The target was a peptidoglycan-binding protein from Polaribacter.

Target sequence: MRMKAKYQEVLNLGEQLAIQNGDVKEENGVLHVTGTAKNQYEKNLLWDKIKEIGGENPSDIMANIDVEDTSVFAIHTVKSGDTLGKIAKQYYGKSNKYNAIFEANKSILKSADIILVGQELVIPNL

Starting binder: GAEELAGMTRYEIFEYLIDIIMVAYRTMSPEERRAFRAQNQEYVRKAEAGELPDADPDAVDFVDLMLDKIEDYEAAQ

All structures and changes in binding reported here were computed, and none was measured.

The first mutant was L65->I, in binder helix 3, where leucine lay against target S95, N96 and Y98. Predicted binding went up, and the mutant became the running best. Isoleucine kept the same partners, and binder Y11 gained a hydrogen bond to the backbone of target L84. The branched side chain may have seated the binder more snugly.

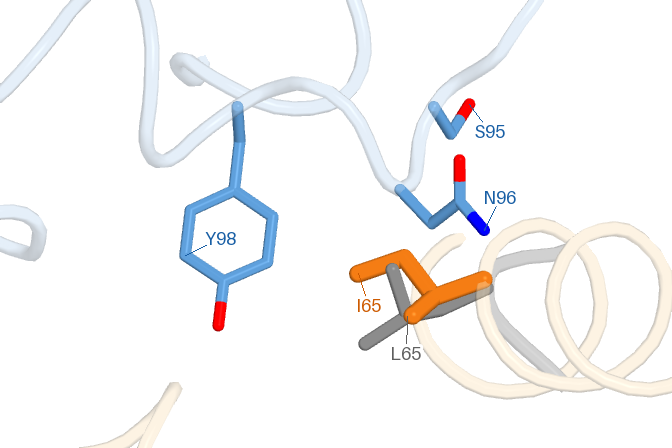
L65->I beside target S95, N96 and Y98, with the old side chain gray, the new one orange and target residues blue. Each close-up shows one of several predicted models, with close polar atoms joined by dashes; only those that persist from model to model count as bonds in the text.

Y11->K/E15->S altered helix 1. Y11 had rested against target Y98, A112 and D113 and hydrogen-bonded to the L84 and G85 backbone and, through its own backbone, to D113. E15 had hydrogen-bonded to target Y98. The pair was computed to be strongly unfavorable, and no reliable complex emerged. Losing either the ring or the carboxylate could have been responsible.

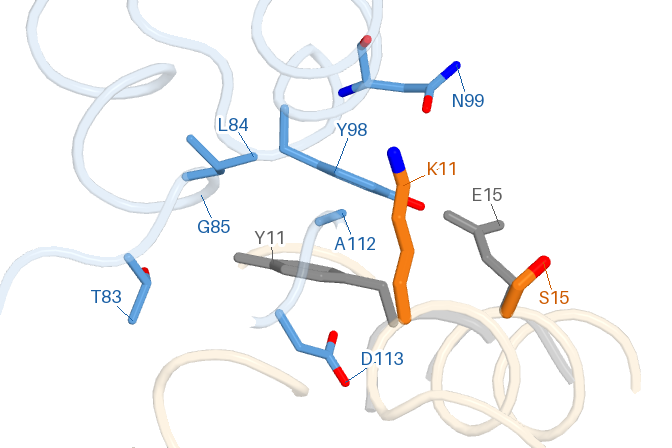
Y11->K/E15->S overlaid on the earlier pose, near target L84, G85, Y98, A112 and D113.

E15->R changed only the glutamate bonded to target Y98. Introduced into the binder, it severely compromised predicted affinity and left the binding mode uncertain. Arginine cannot accept a hydrogen bond from the tyrosine hydroxyl, and its charge may have suited this lysine-rich surface poorly.

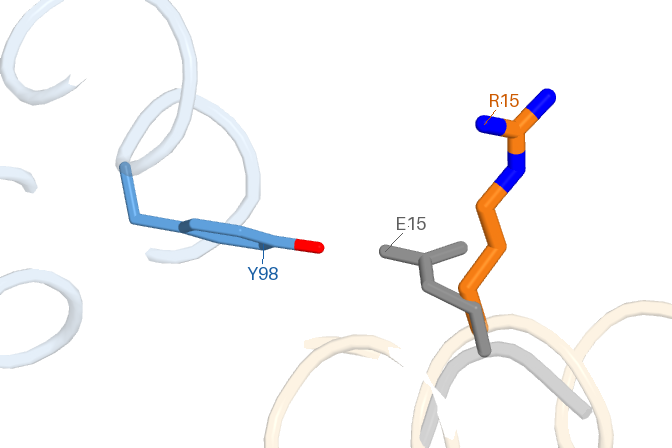
E15->R with target Y98.

E48->Q/E71->Q replaced glutamates in helices 2 and 3 that formed salt bridges with target K89 and K94, respectively. Per the model, the pair greatly impaired recognition of the target, and the binder could not be placed with confidence. Removing two negative charges at once may have weakened attraction to the lysines, but the individual effects were not separated.

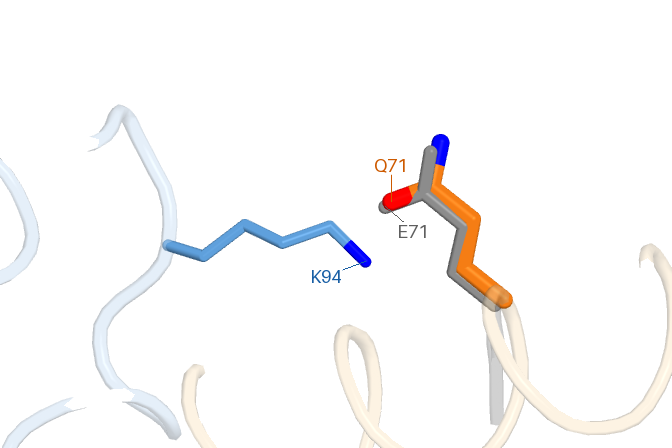
E71->Q with target K94.

D61->Q exchanged a helix 3 aspartate that hydrogen-bonded to target T83. With it in place, the binder roughly matched the running best in predicted binding and was not retained. Glutamine preserved that bond, suggesting that it needed no charge, while binder Y11 lost its bond to target L84.

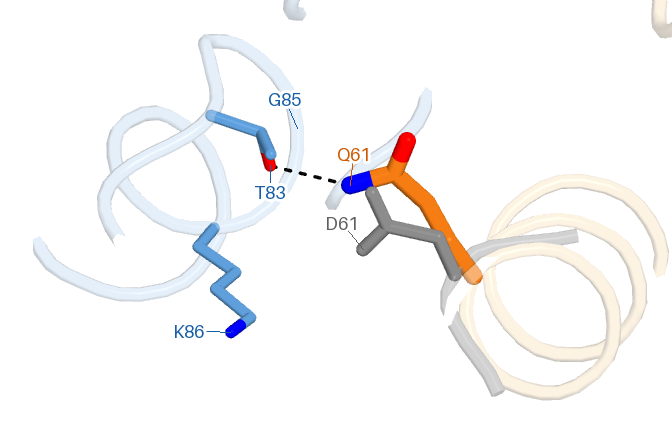
D61->Q with target T83, G85 and K86.

K69->Y, also in helix 3, replaced a lysine lying against target N96. Given this substitution, the binder was expected to bind better, and it became the running best. Tyrosine kept the contact, although binder D61 lost its hydrogen bond to target T83. The ring may have offered N96 a broader surface while removing a positive charge near target K94.

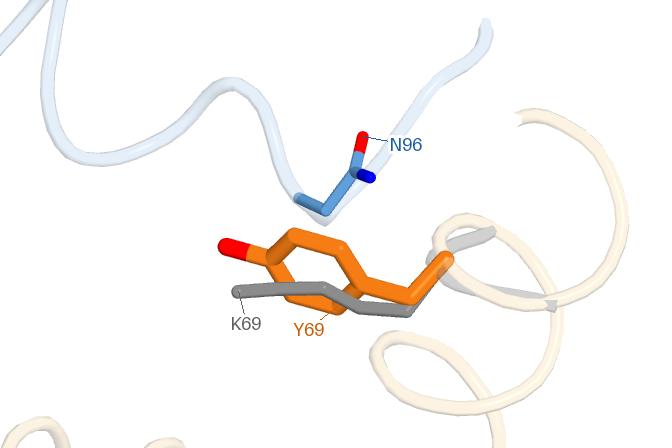
K69->Y with target N96.

Y69->N then put a small amide in place of the ring against target N96. Predicted binding fell sharply, with no dependable docking. Since asparagine is also uncharged, the advantage of tyrosine probably involved its size or its better fit to a helix, beyond the removal of lysine's charge.

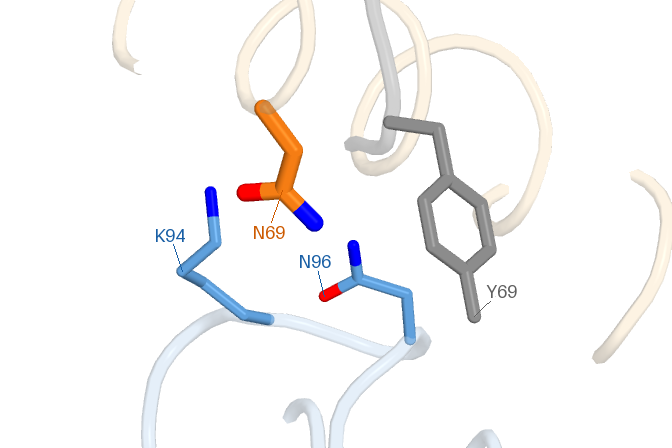
Y69->N overlaid on the earlier pose, near target K94 and N96.

Y11->R replaced the tyrosine that contacted target L84, G85, Y98, A112 and D113. The computed effect was unfavorable. Arginine lay against target Y98 and F102 and kept the backbone bond to D113, but lost L84, G85 and A112. Elsewhere, binder R10 lost its bond to target D113, and binder D64 no longer packed against target K89. New contacts from binder E15, D61 and D68 to target N99, T83 and N96, respectively, apparently did not compensate for the ring and hydroxyl.

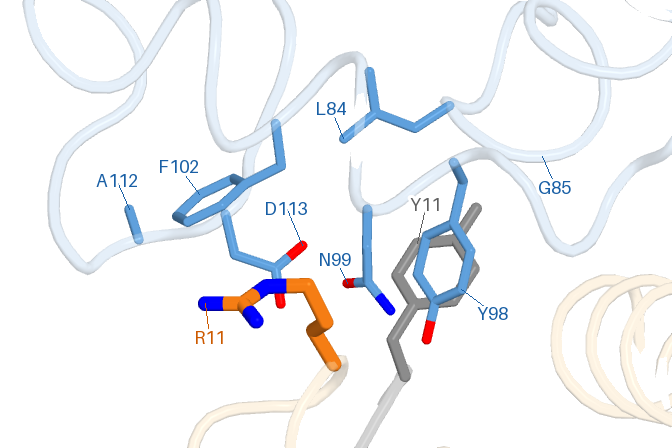
Y11->R with target L84, G85, Y98, F102, A112 and D113.

R10->K/E71->F changed a helix 1 arginine whose backbone bonded to target D113, together with the glutamate paired with target K94. Predicted affinity was conserved, and the mutant was set aside. K10 kept the bond, as expected for a main-chain interaction, whereas F71 made no lasting contact. The salt bridge seemed dispensable, unless the substitutions offset each other.

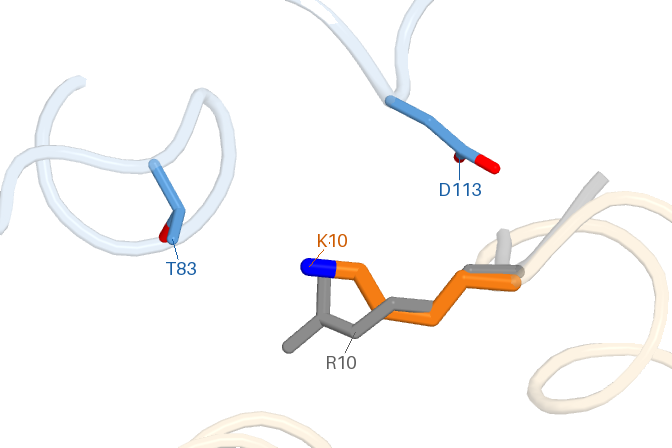
R10->K with target T83 and D113.

E15->K/D64->K reversed two charges. E15 had bonded to target Y98, while D64, in helix 3, had a salt bridge with target K89 and a hydrogen bond to S95. Per the model, recognition was badly impaired, and no convincing complex formed. Repulsion from the target's lysines was plausible, though the change at position 15 might have sufficed, as E15->R had.

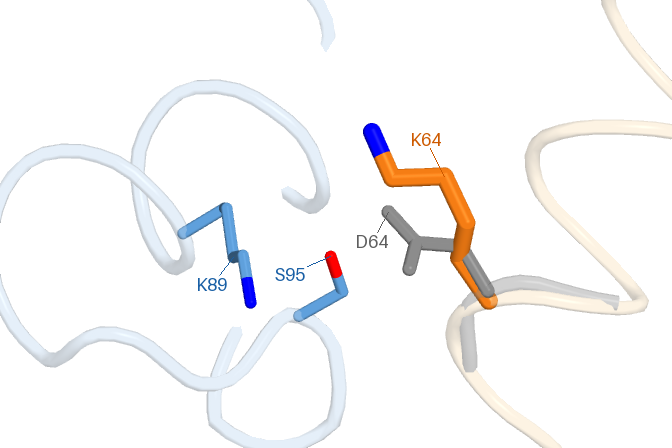
D64->K with target K89 and S95.

R10->K/D61->E combined two conservative substitutions. R10 had made its backbone bond to target D113, and D61 by then only grazed target T83 and K86. In the prediction, this mutant outperformed the running best and replaced it. K10 retained its bond, and neighboring binder T9 came to rest against target D113. E61 packed against target T83 and hydrogen-bonded to both T83 and the G85 backbone. A longer reach that kept the negative charge may have helped, but neither substitution was tested alone.

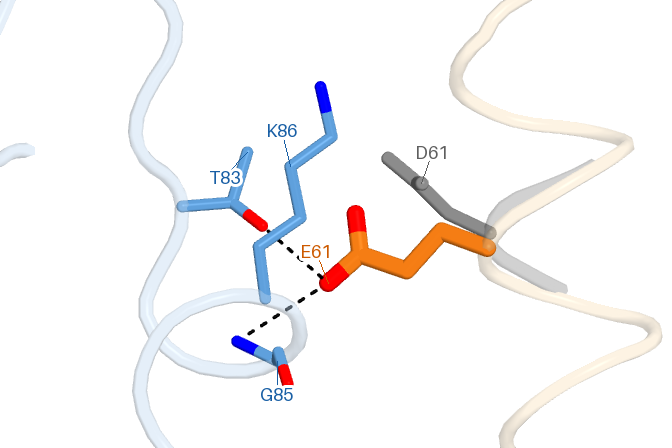
D61->E with target T83, G85 and K86.

Y11->E placed an acid where tyrosine had bonded to the target's L84 and G85 backbone and packed against Y98, A112 and D113. The binder was expected to bind far worse, and its position on the target was unresolved. Glutamate lacked the ring and may have been repelled by D113. Both charges had now fared poorly here, pointing to a need for tyrosine's shape and hydroxyl.

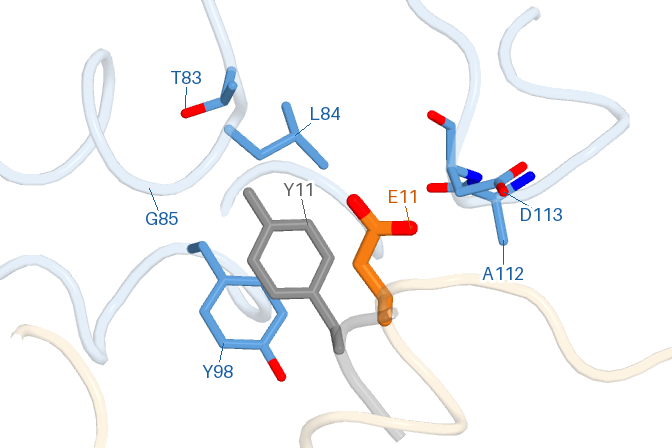
Y11->E with target L84, G85, Y98, A112 and D113.

D64->H replaced the aspartate that packed against target K89 and S95, with a salt bridge to the former and a hydrogen bond to the latter. Predicted binding stayed about level, and the running best stood. Histidine merely brushed S95, and binder E48 also lost its salt bridge to K89. The contacts did not explain why these losses cost so little.

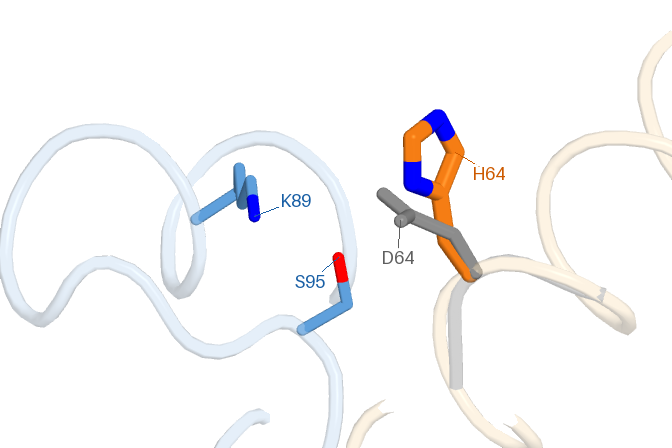
D64->H with target K89 and S95.

E71->M removed the glutamate paired with target K94. It had essentially no computed effect and was not carried forward. Methionine found no stable partner, as with phenylalanine earlier. Binder D72, which also paired with target K94, may have made E71 redundant.

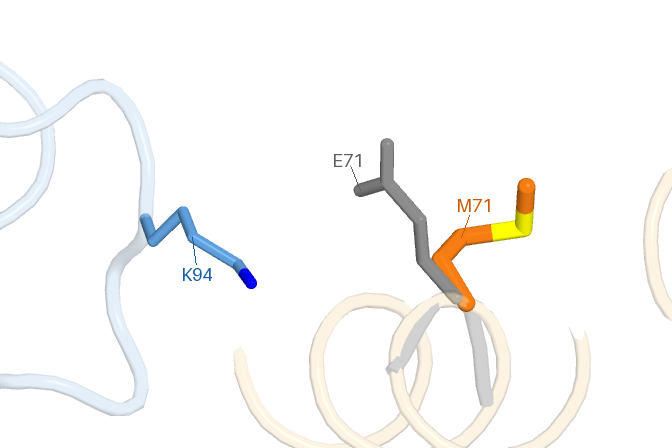
E71->M with target K94.

I65->V shortened the side chain lying against target S95, N96 and Y98. Predicted affinity was largely conserved, and isoleucine was kept. Valine still touched S95 and N96 but no longer reached Y98. Branching close to the backbone, which both residues have and leucine lacks, may have mattered more than that contact.

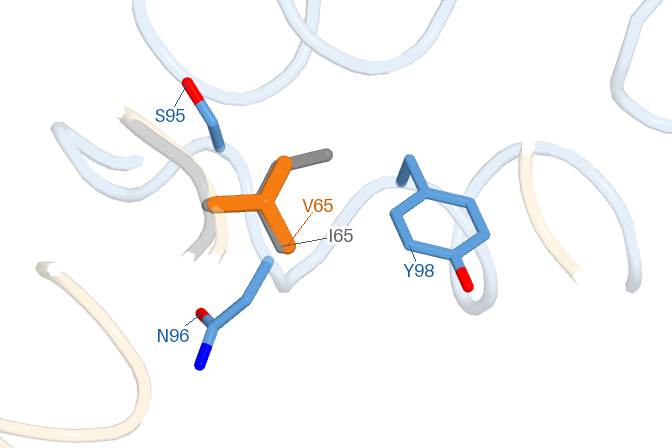
I65->V with target S95, N96 and Y98.

D64->V put a hydrophobic side chain in place of the aspartate engaging target K89 and S95. Per the model, recognition remained about the same, and the mutant was not adopted. Valine made only marginal contact with S95, and the bridge from binder E48 to target K89 again disappeared. As with histidine, this suggested that pairing with K89 contributed little.

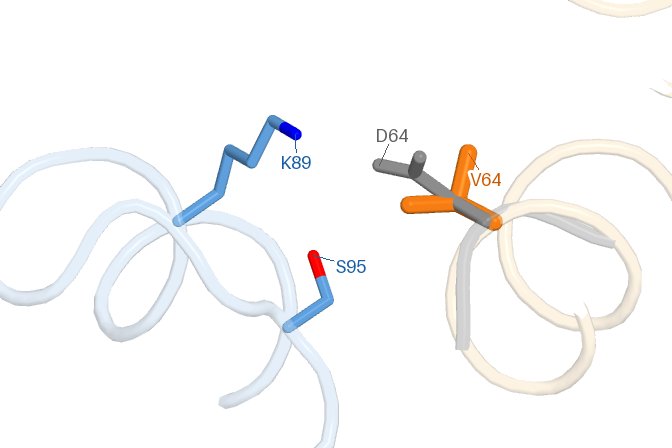
D64->V with target K89 and S95.

The best design overall carried R10->K/D61->E/L65->I/K69->Y. It had a confidently modelled interface and was predicted to bind far better than the starting binder.

Final binder: GAEELAGMTKYEIFEYLIDIIMVAYRTMSPEERRAFRAQNQEYVRKAEAGELPDADPDAVEFVDIMLDYIEDYEAAQ

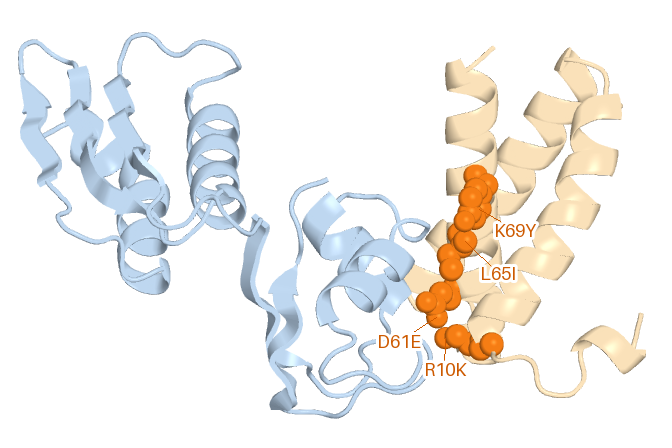
The final complex, with the target pale blue, the binder pale orange and side chains differing from the start as orange spheres.

Taken together, the predictions favored an interface carried by binder helices 1 and 3. In helix 1, they favored tyrosine at 11, against target Y98, A112 and D113 and bonded to the L84 and G85 backbone, and glutamate at 15, facing Y98. In helix 3, they favored a branched aliphatic residue at 65 and tyrosine at 69, both against target N96. Glutamate at 61, reaching target T83 and G85, was favored in combination with lysine at 10. Binder D68 and D72 contacted the target's K94 to N96 loop but were never varied.

Binder position 64 tolerated histidine or valine, and 71 tolerated methionine, despite the lost salt bridges. The changes to avoid, according to the predictions, were a charged residue at 11, a positive one at 15, asparagine at 69, and neutralizing 48 and 71 together.